Q: An isoleucine in one of the target's loops has all three binding loops of a nanobody gathered around it. The target is a VOC domain-containing protein from Bacillota.

Target sequence: MVNGRILGIAYNVIPVKNAKKSGEWFVSHFGFNIRNDRGNYISLFRDNRPIIDLIESDNDTRAVFEVNGRSRWVVTFFTDDIESLHMRLTSEGVTTRPISNEGIYGKFFVFEDLDGNLFDVWEHKDCELIF

Starting nanobody: EVQLLESGGGLVQPGGSLRLSCAASGFTFRSYAMSWVRQAPGKGPEWVSGITGKSDDTYYADSVKGRFTISRDNSKNTLYLQMNSLRAEDTAVYYCARFNIYERDGNEDYRGQGTLVTVSS

The predicted pose of the binder on its target:
Amino acid sequence: MVNGRILGIAYNVIPVKNAKKSGEWFVSHFGFNIRNDRGNYISLFRDNRPIIDLIESDNDTRAVFEVNGRSRWVVTFFTDDIESLHMRLTSEGVTTRPISNEGIYGKFFVFEDLDGNLFDVWEHKDCELIF
Amino acid sequence: EVQLLESGGGLVQPGGSLRLSCAASGFTFRSYAMSWVRQAPGKGPEWVSGITGKSDDTYYADSVKGRFTISRDNSKNTLYLQMNSLRAEDTAVYYCARFNIYERDGNEDYRGQGTLVTVSS
Repeated sequence: MVNGRILGIAYNVIPVKNAKKSGEWFVSHFGFNIRNDRGNYISLFRDNRPIIDLIESDNDTRAVFEVNGRSRWVVTFFTDDIESLHMRLTSEGVTTRPISNEGIYGKFFVFEDLDGNLFDVWEHKDCELIF
Repeated sequence: EVQLLESGGGLVQPGGSLRLSCAASGFTFRSYAMSWVRQAPGKGPEWVSGITGKSDDTYYADSVKGRFTISRDNSKNTLYLQMNSLRAEDTAVYYCARFNIYERDGNEDYRGQGTLVTVSS
């Protein structure tokens, strides 16, 4: 047994233009709880589990990168009902891509936040939620 | 340590049926998606069918839909492929393959040694 192992991801940090507005946006659409609010930095939780932190960035920085001319997300969320979530987010005016059925890997879709950060959503019935 | 052992292959006439089995050991079987992959003589591997770990969802290549049925028994650590209405083009070595659902766009991480199915008059 080797000491000093990485045990997992504690939290992810997402650049935003306005932490308060983005925080309220995530609460409204996803039902997260705002914690550790320092004005320009907030933490978003589901129940007692950290999900993401939001920090105001100096410039128009996004949690995205490009591969072969296409924008890619940095974060993938788990969901227990991808169809219901996709329908609700779309009806609430969130920019979403169509659900992609990846067979034995499950179903996915991408959504966009207020600032153009991209997020992937994954549903798989065999997925074990660690958080 | 991971072992996948296929069985049930053989010679069968067109229109006949066979049932393949794959005995799995060395890992938590129910936690992994499984597939059957086949390789005909002189050709590359072809994915045939897949099943998720809890047997909720099954998937088939168009070439076998309606004729083949994938299933699993997690209490026996065994994967099955029921092949009906067999055709000459189904002749191949059939491999049991394991997939990790967290490796999106990955290939199988383990494959057995295969069992030969020959469909001939």

How do the two meet?

A: That residue is target Ile104, touched by the binder's Ala33 in CDR1, Thr52 and Tyr59 in CDR2, and Phe99 in CDR3. CDR2 and CDR3 also meet the target loop running from His124 to Glu128. Numbering is sequential along each chain, not by an antibody scheme. All structures and binding outcomes here are computed rather than measured. Each trial is compared with the reference, the best design so far.

Q: How should Gly53→Asn rank against the starting design?

A: Far below it in predicted binding. The backbone of binder Gly53, in CDR2, hydrogen-bonds to target Asp126, and the variant has no reliable placement. This spot may need glycine's small size or backbone freedom.

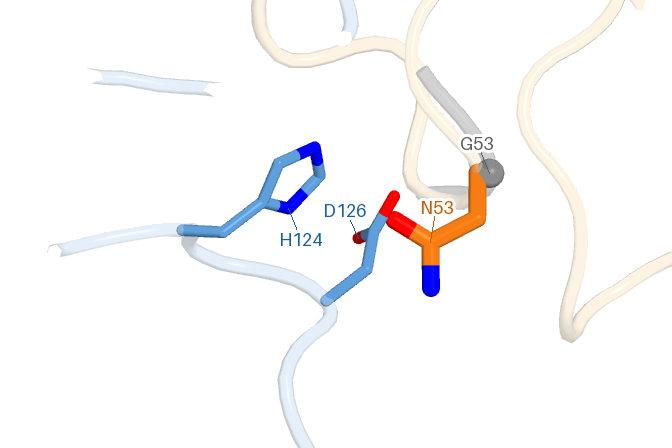
Gly53→Asn laid onto the reference pose near target His124 and Asp126, with the old side chain gray, the new one orange and target residues blue. The close-ups each come from a single predicted structure, whose polar contacts are dashed; the text counts only contacts that most of the models share.

Q: Is Tyr59→Leu a gain, a loss or a wash?

A: A large predicted loss. The binder's tyrosine rests against target Gly103 and Ile104, whereas with leucine the complex is uncertain. A flat ring probably covers the backbone at a glycine better than a shorter, branched chain can.

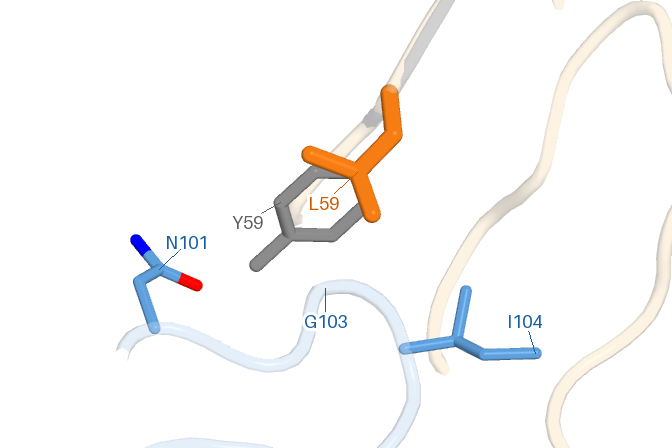
Tyr59→Leu laid onto the reference pose, with target Asn101, Gly103 and Ile104.

Q: Does Asp57→Asn undermine what the reference does well?

A: Yes, severely, in the prediction. Asp57 in CDR2 forms a salt bridge with target Lys125, and the variant finds no convincing fit. Asparagine is similar in size but neutral, which suggests that the charge matters.

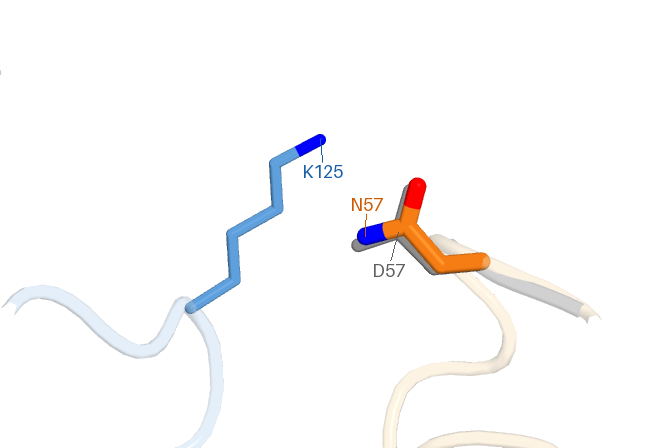
Asp57→Asn overlaid on the reference pose beside target Lys125.

Q: Would Lys54→Asp make binding worse or better?

A: Far worse, as modelled. Lys54 in CDR2 lies against target Asp126 and hydrogen-bonds to it through its own backbone. The variant cannot be placed with confidence, perhaps because the two aspartates would repel.

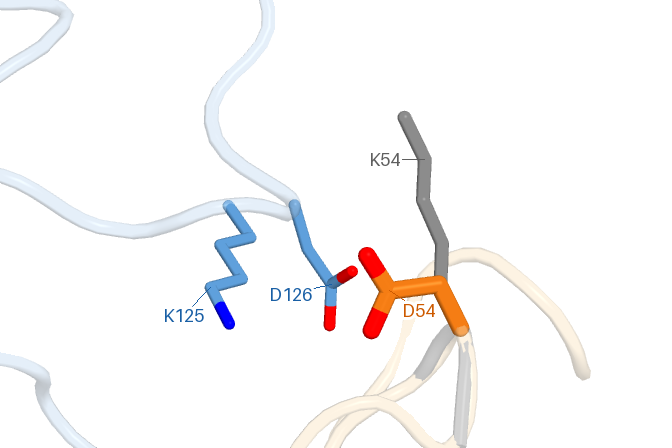
Lys54→Asp overlaid on the reference pose, with target Lys125 and Asp126.

Q: Is binding impaired by Phe99→His?

A: Not at all; predicted binding is enhanced, and this becomes the reference. The binder's phenylalanine touches target Ile104. Histidine keeps that contact and also meets target Tyr105, forming a hydrogen bond with it, while binder Arg104 picks up target Trp73. A compact polar ring seems to suit this pairing of hydrocarbon and hydrogen-bond partner.

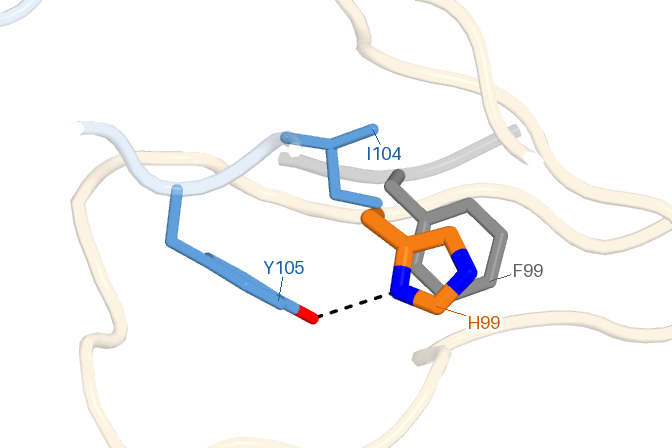
Phe99→His with target Ile104 and Tyr105.

Q: Where does Tyr102→Lys rank against the new reference?

A: Far below, by prediction. Tyr102 in CDR3 nestles against target Trp122, Cys127 and Leu129 and hydrogen-bonds to the Glu128 backbone. Lysine keeps Trp122 but trades the rest for target Ile130 and Phe131, and binder Ile101 loses target Asp126. The new contacts apparently cannot replace the tyrosine's anchoring.

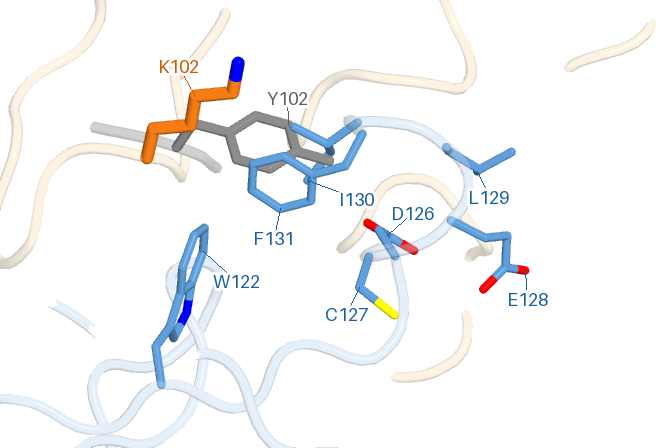
Tyr102→Lys with target Trp122 and Asp126 through Phe131.

Q: And His99→Met: gain, loss or wash?

A: A predicted loss. Methionine only grazes target Ile104 and Tyr105, without the hydrogen bond. Binder Thr52 and Arg104 also lose their contacts with target Ile104 and Trp73, and binder Ser55 loses a hydrogen bond to target Asp126. A flexible, nonpolar chain may seat the loops less well than histidine.

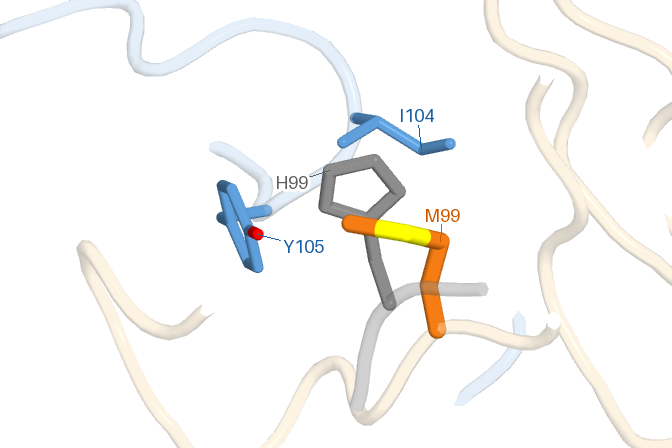
His99→Met with target Ile104 and Tyr105.

Q: Does Tyr102→Ile undermine the reference?

A: Yes, modelled binding falls sharply. No dependable arrangement replaces the tyrosine's hold on target Trp122 and Cys127 through Leu129. Isoleucine lacks the reach, ring and hydroxyl, so being hydrophobic appears insufficient.

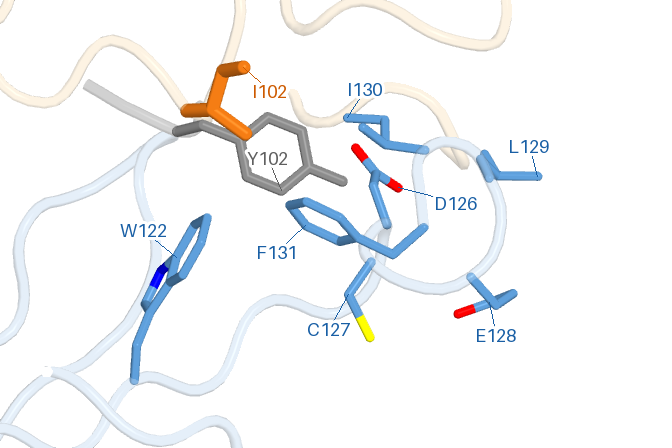
Tyr102→Ile with target Trp122 and Asp126 through Phe131.

Q: Would Tyr102→Phe bind worse or better?

A: It is predicted to bind worse. The ring keeps target Trp122 and meets target Phe78, but leaves Cys127 and Leu129 and cannot bond to Glu128. In the binder, Thr52 and Ser55 lose contacts, though Lys54 gains packing against target Asp126. Tyrosine's hydroxyl probably holds the ring against the target loop.

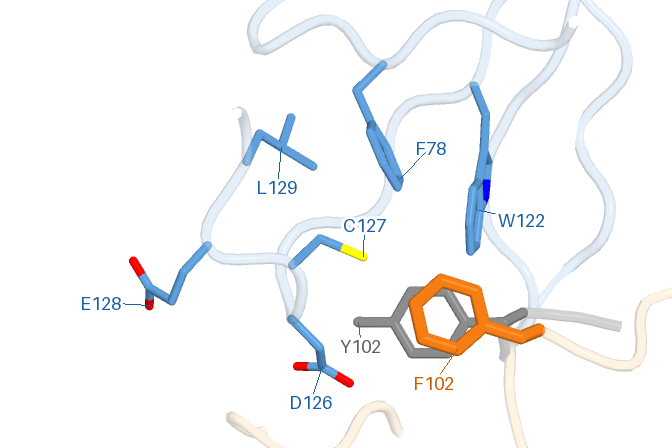
Tyr102→Phe with target Phe78, Trp122 and Asp126 through Leu129.

Q: Is binding impaired by Asp56→Gly/Asn107→Gly?

A: No, it is predicted to improve, and both substitutions carry forward. Position 56 in CDR2 has no lasting target contact either way. In CDR3, Asn107 only brushes target Tyr105, whereas the Gly107 backbone hydrogen-bonds to it. Binder Gly106 gives up its own bond to that tyrosine, and binder Arg104 leaves target Trp73. Glycine may let the loops settle more comfortably, but neither substitution can be credited alone.

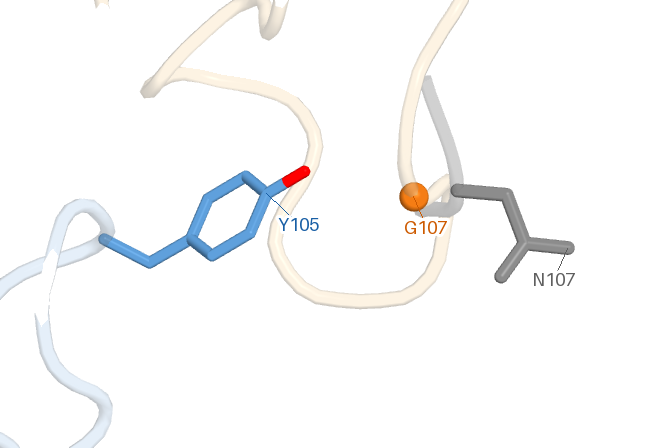
Asn107→Gly beside target Tyr105.

Q: How does Asn100→Phe rank?

A: Above the reference in predicted binding, so it is kept. Either residue at this CDR3 position hardly reaches target Tyr105, although binder Arg104 now packs against that tyrosine. The phenylalanine's own contacts do not explain the gain; an effect on loop shape is possible.

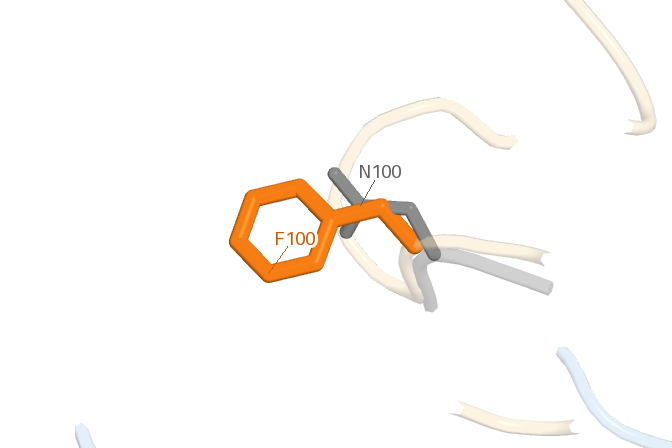
Asn100→Phe, with no target residue close enough to be drawn.

Q: A quick check on Ile101→Leu: gain, loss or wash?

A: A large computed loss. Ile101 in CDR3 fits against target Trp122, His124 and Asp126, and leucine misses Asp126. Next door, binder Tyr102 loses its bond to target Glu128 and its contact with Leu129, while binder Arg104 shifts its packing from target Glu102 to Trp73. Moving the side chain's branch seems enough to unsettle its neighbours.

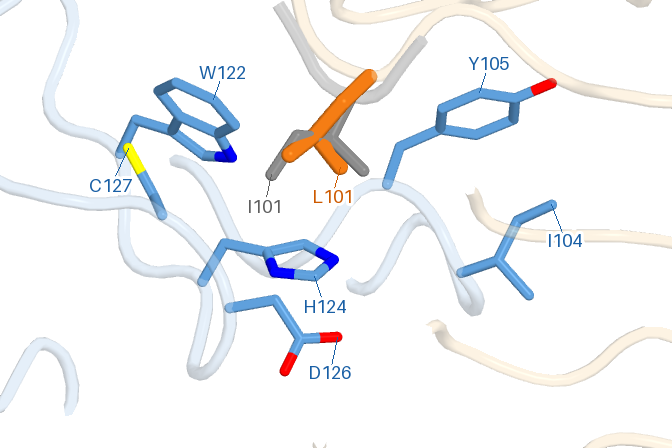
Ile101→Leu among target residues including Trp122, His124 and Asp126.

Q: Does Ala33→Pro/Ile101→Leu undermine the reference?

A: Yes, predicted binding is far weaker. Proline in CDR1 touches target Ile104 as alanine does. Leucine again misses target Asp126, with the same changes at binder Tyr102 and Arg104. Given the previous trial, leucine could account for the loss, and proline does not rescue it.

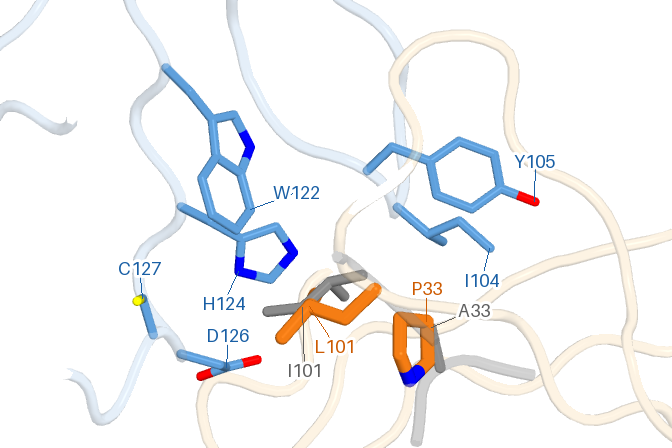
Ala33→Pro/Ile101→Leu among target residues including Ile104, Trp122, His124 and Asp126.

Q: Would Ile101→Arg make the binder worse or better?

A: Far worse, according to the prediction. The fit against target Trp122, His124 and Asp126 gives way to an uncertain complex. Arginine could in principle pair with the aspartate, but is probably the wrong shape for a space that also disfavors leucine.

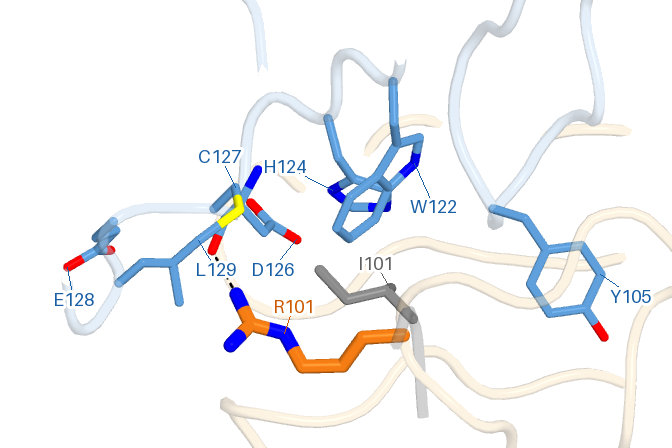
Ile101→Arg with target Tyr105, Trp122, His124 and Asp126 through Leu129.

Q: Is binding impaired by Gly50→Ser?

A: Yes, as modelled. Both residues at this CDR2 position only skim target Ile104, but binder His99 loses its packing against target Tyr105. The added side chain may nudge the histidine aside.

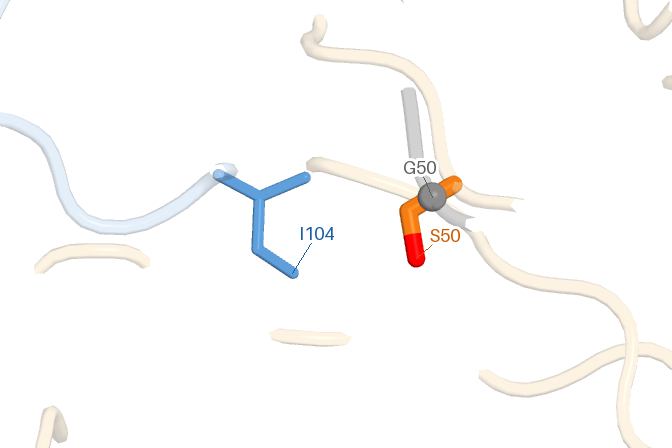
Gly50→Ser near target Ile104.

Q: Where does Gly53→Lys/Ile101→Ser rank?

A: Far below the reference in predicted binding, with no trustworthy placement. Binder Gly53 normally bonds to target Asp126, and binder Ile101 sits against target Trp122, His124 and Asp126. Lysine adds bulk at one spot and serine removes it at the other; either or both could be responsible.

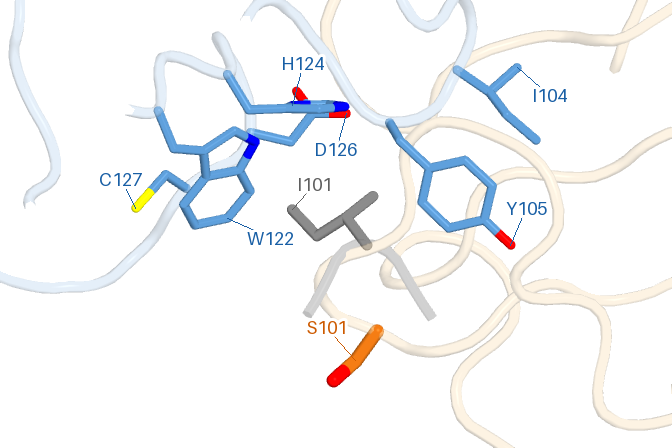
Ile101→Ser laid onto the reference pose, near target Trp122, His124 and Asp126.

Q: Is Lys54→Asn/His99→Tyr a gain, a loss or a wash?

A: A large predicted loss. In this reference, binder Lys54 has its backbone bond to target Asp126 and a salt bridge to target Glu128; asparagine makes neither. Tyr99 keeps target Ile104 but loses histidine's packing and hydrogen bond with Tyr105. Binder Gly107 also loses its bond to that tyrosine, though binder Tyr102 gains target Cys127. Lost charge and a larger ring are both plausible causes, and this trial cannot separate them.

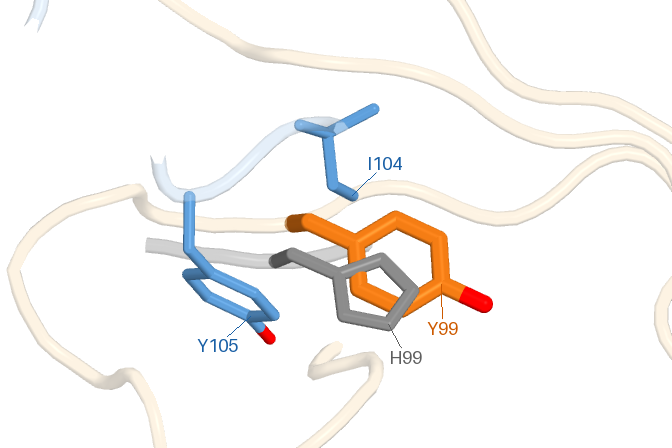
His99→Tyr with target Ile104 and Tyr105.

Q: Which design comes out best overall?

A: The one carrying Asp56→Gly/Phe99→His/Asn100→Phe/Asn107→Gly. It is predicted to bind far better than the start, with a confidently modelled interface.

Its sequence: EVQLLESGGGLVQPGGSLRLSCAASGFTFRSYAMSWVRQAPGKGPEWVSGITGKSGDTYYADSVKGRFTISRDNSKNTLYLQMNSLRAEDTAVYYCARHFIYERDGGEDYRGQGTLVTVSS

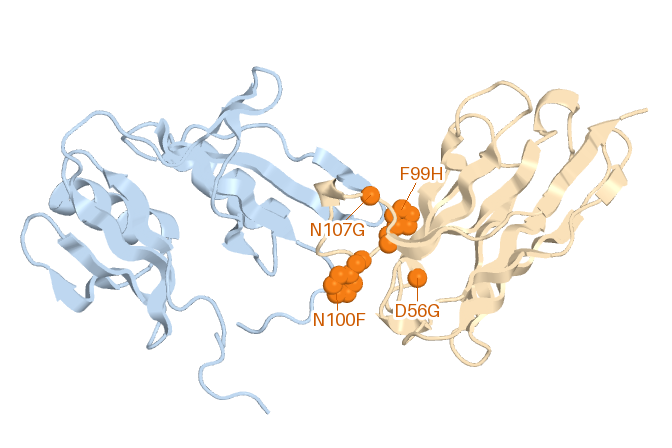
The whole final complex, target pale blue and binder pale orange, with side chains that differ from the start as orange spheres.

Q: What does this target want from a binder?

A: Around target Ile104 and Tyr105, the predictions favor a broad tyrosine ring at binder position 59 and a compact, hydrogen-bonding histidine at 99, with Ala33 and Thr52 adding packing. Along target Trp122 and the following loop, they favor isoleucine's particular branching at 101 and tyrosine, hydroxyl included, at 102.

They also favor complementary charges: binder Asp57 facing target Lys125, and binder Lys54 near target Asp126 and Glu128. The backbone of binder residues 53 to 55 hydrogen-bonds to Asp126. In the final model, binder Arg104 pairs with target Glu102 and Asp120, and binder Asp105 with target Arg72, though no trial substitutes either.

In supporting positions, the predictions prefer glycine at 50, phenylalanine at 100, and glycines at 56 and 107 taken together. They argue against adding a side chain at 50 or 53, putting an acid at 54, neutralizing 57, or treating similar hydrophobic residues as interchangeable at 59, 101 and 102.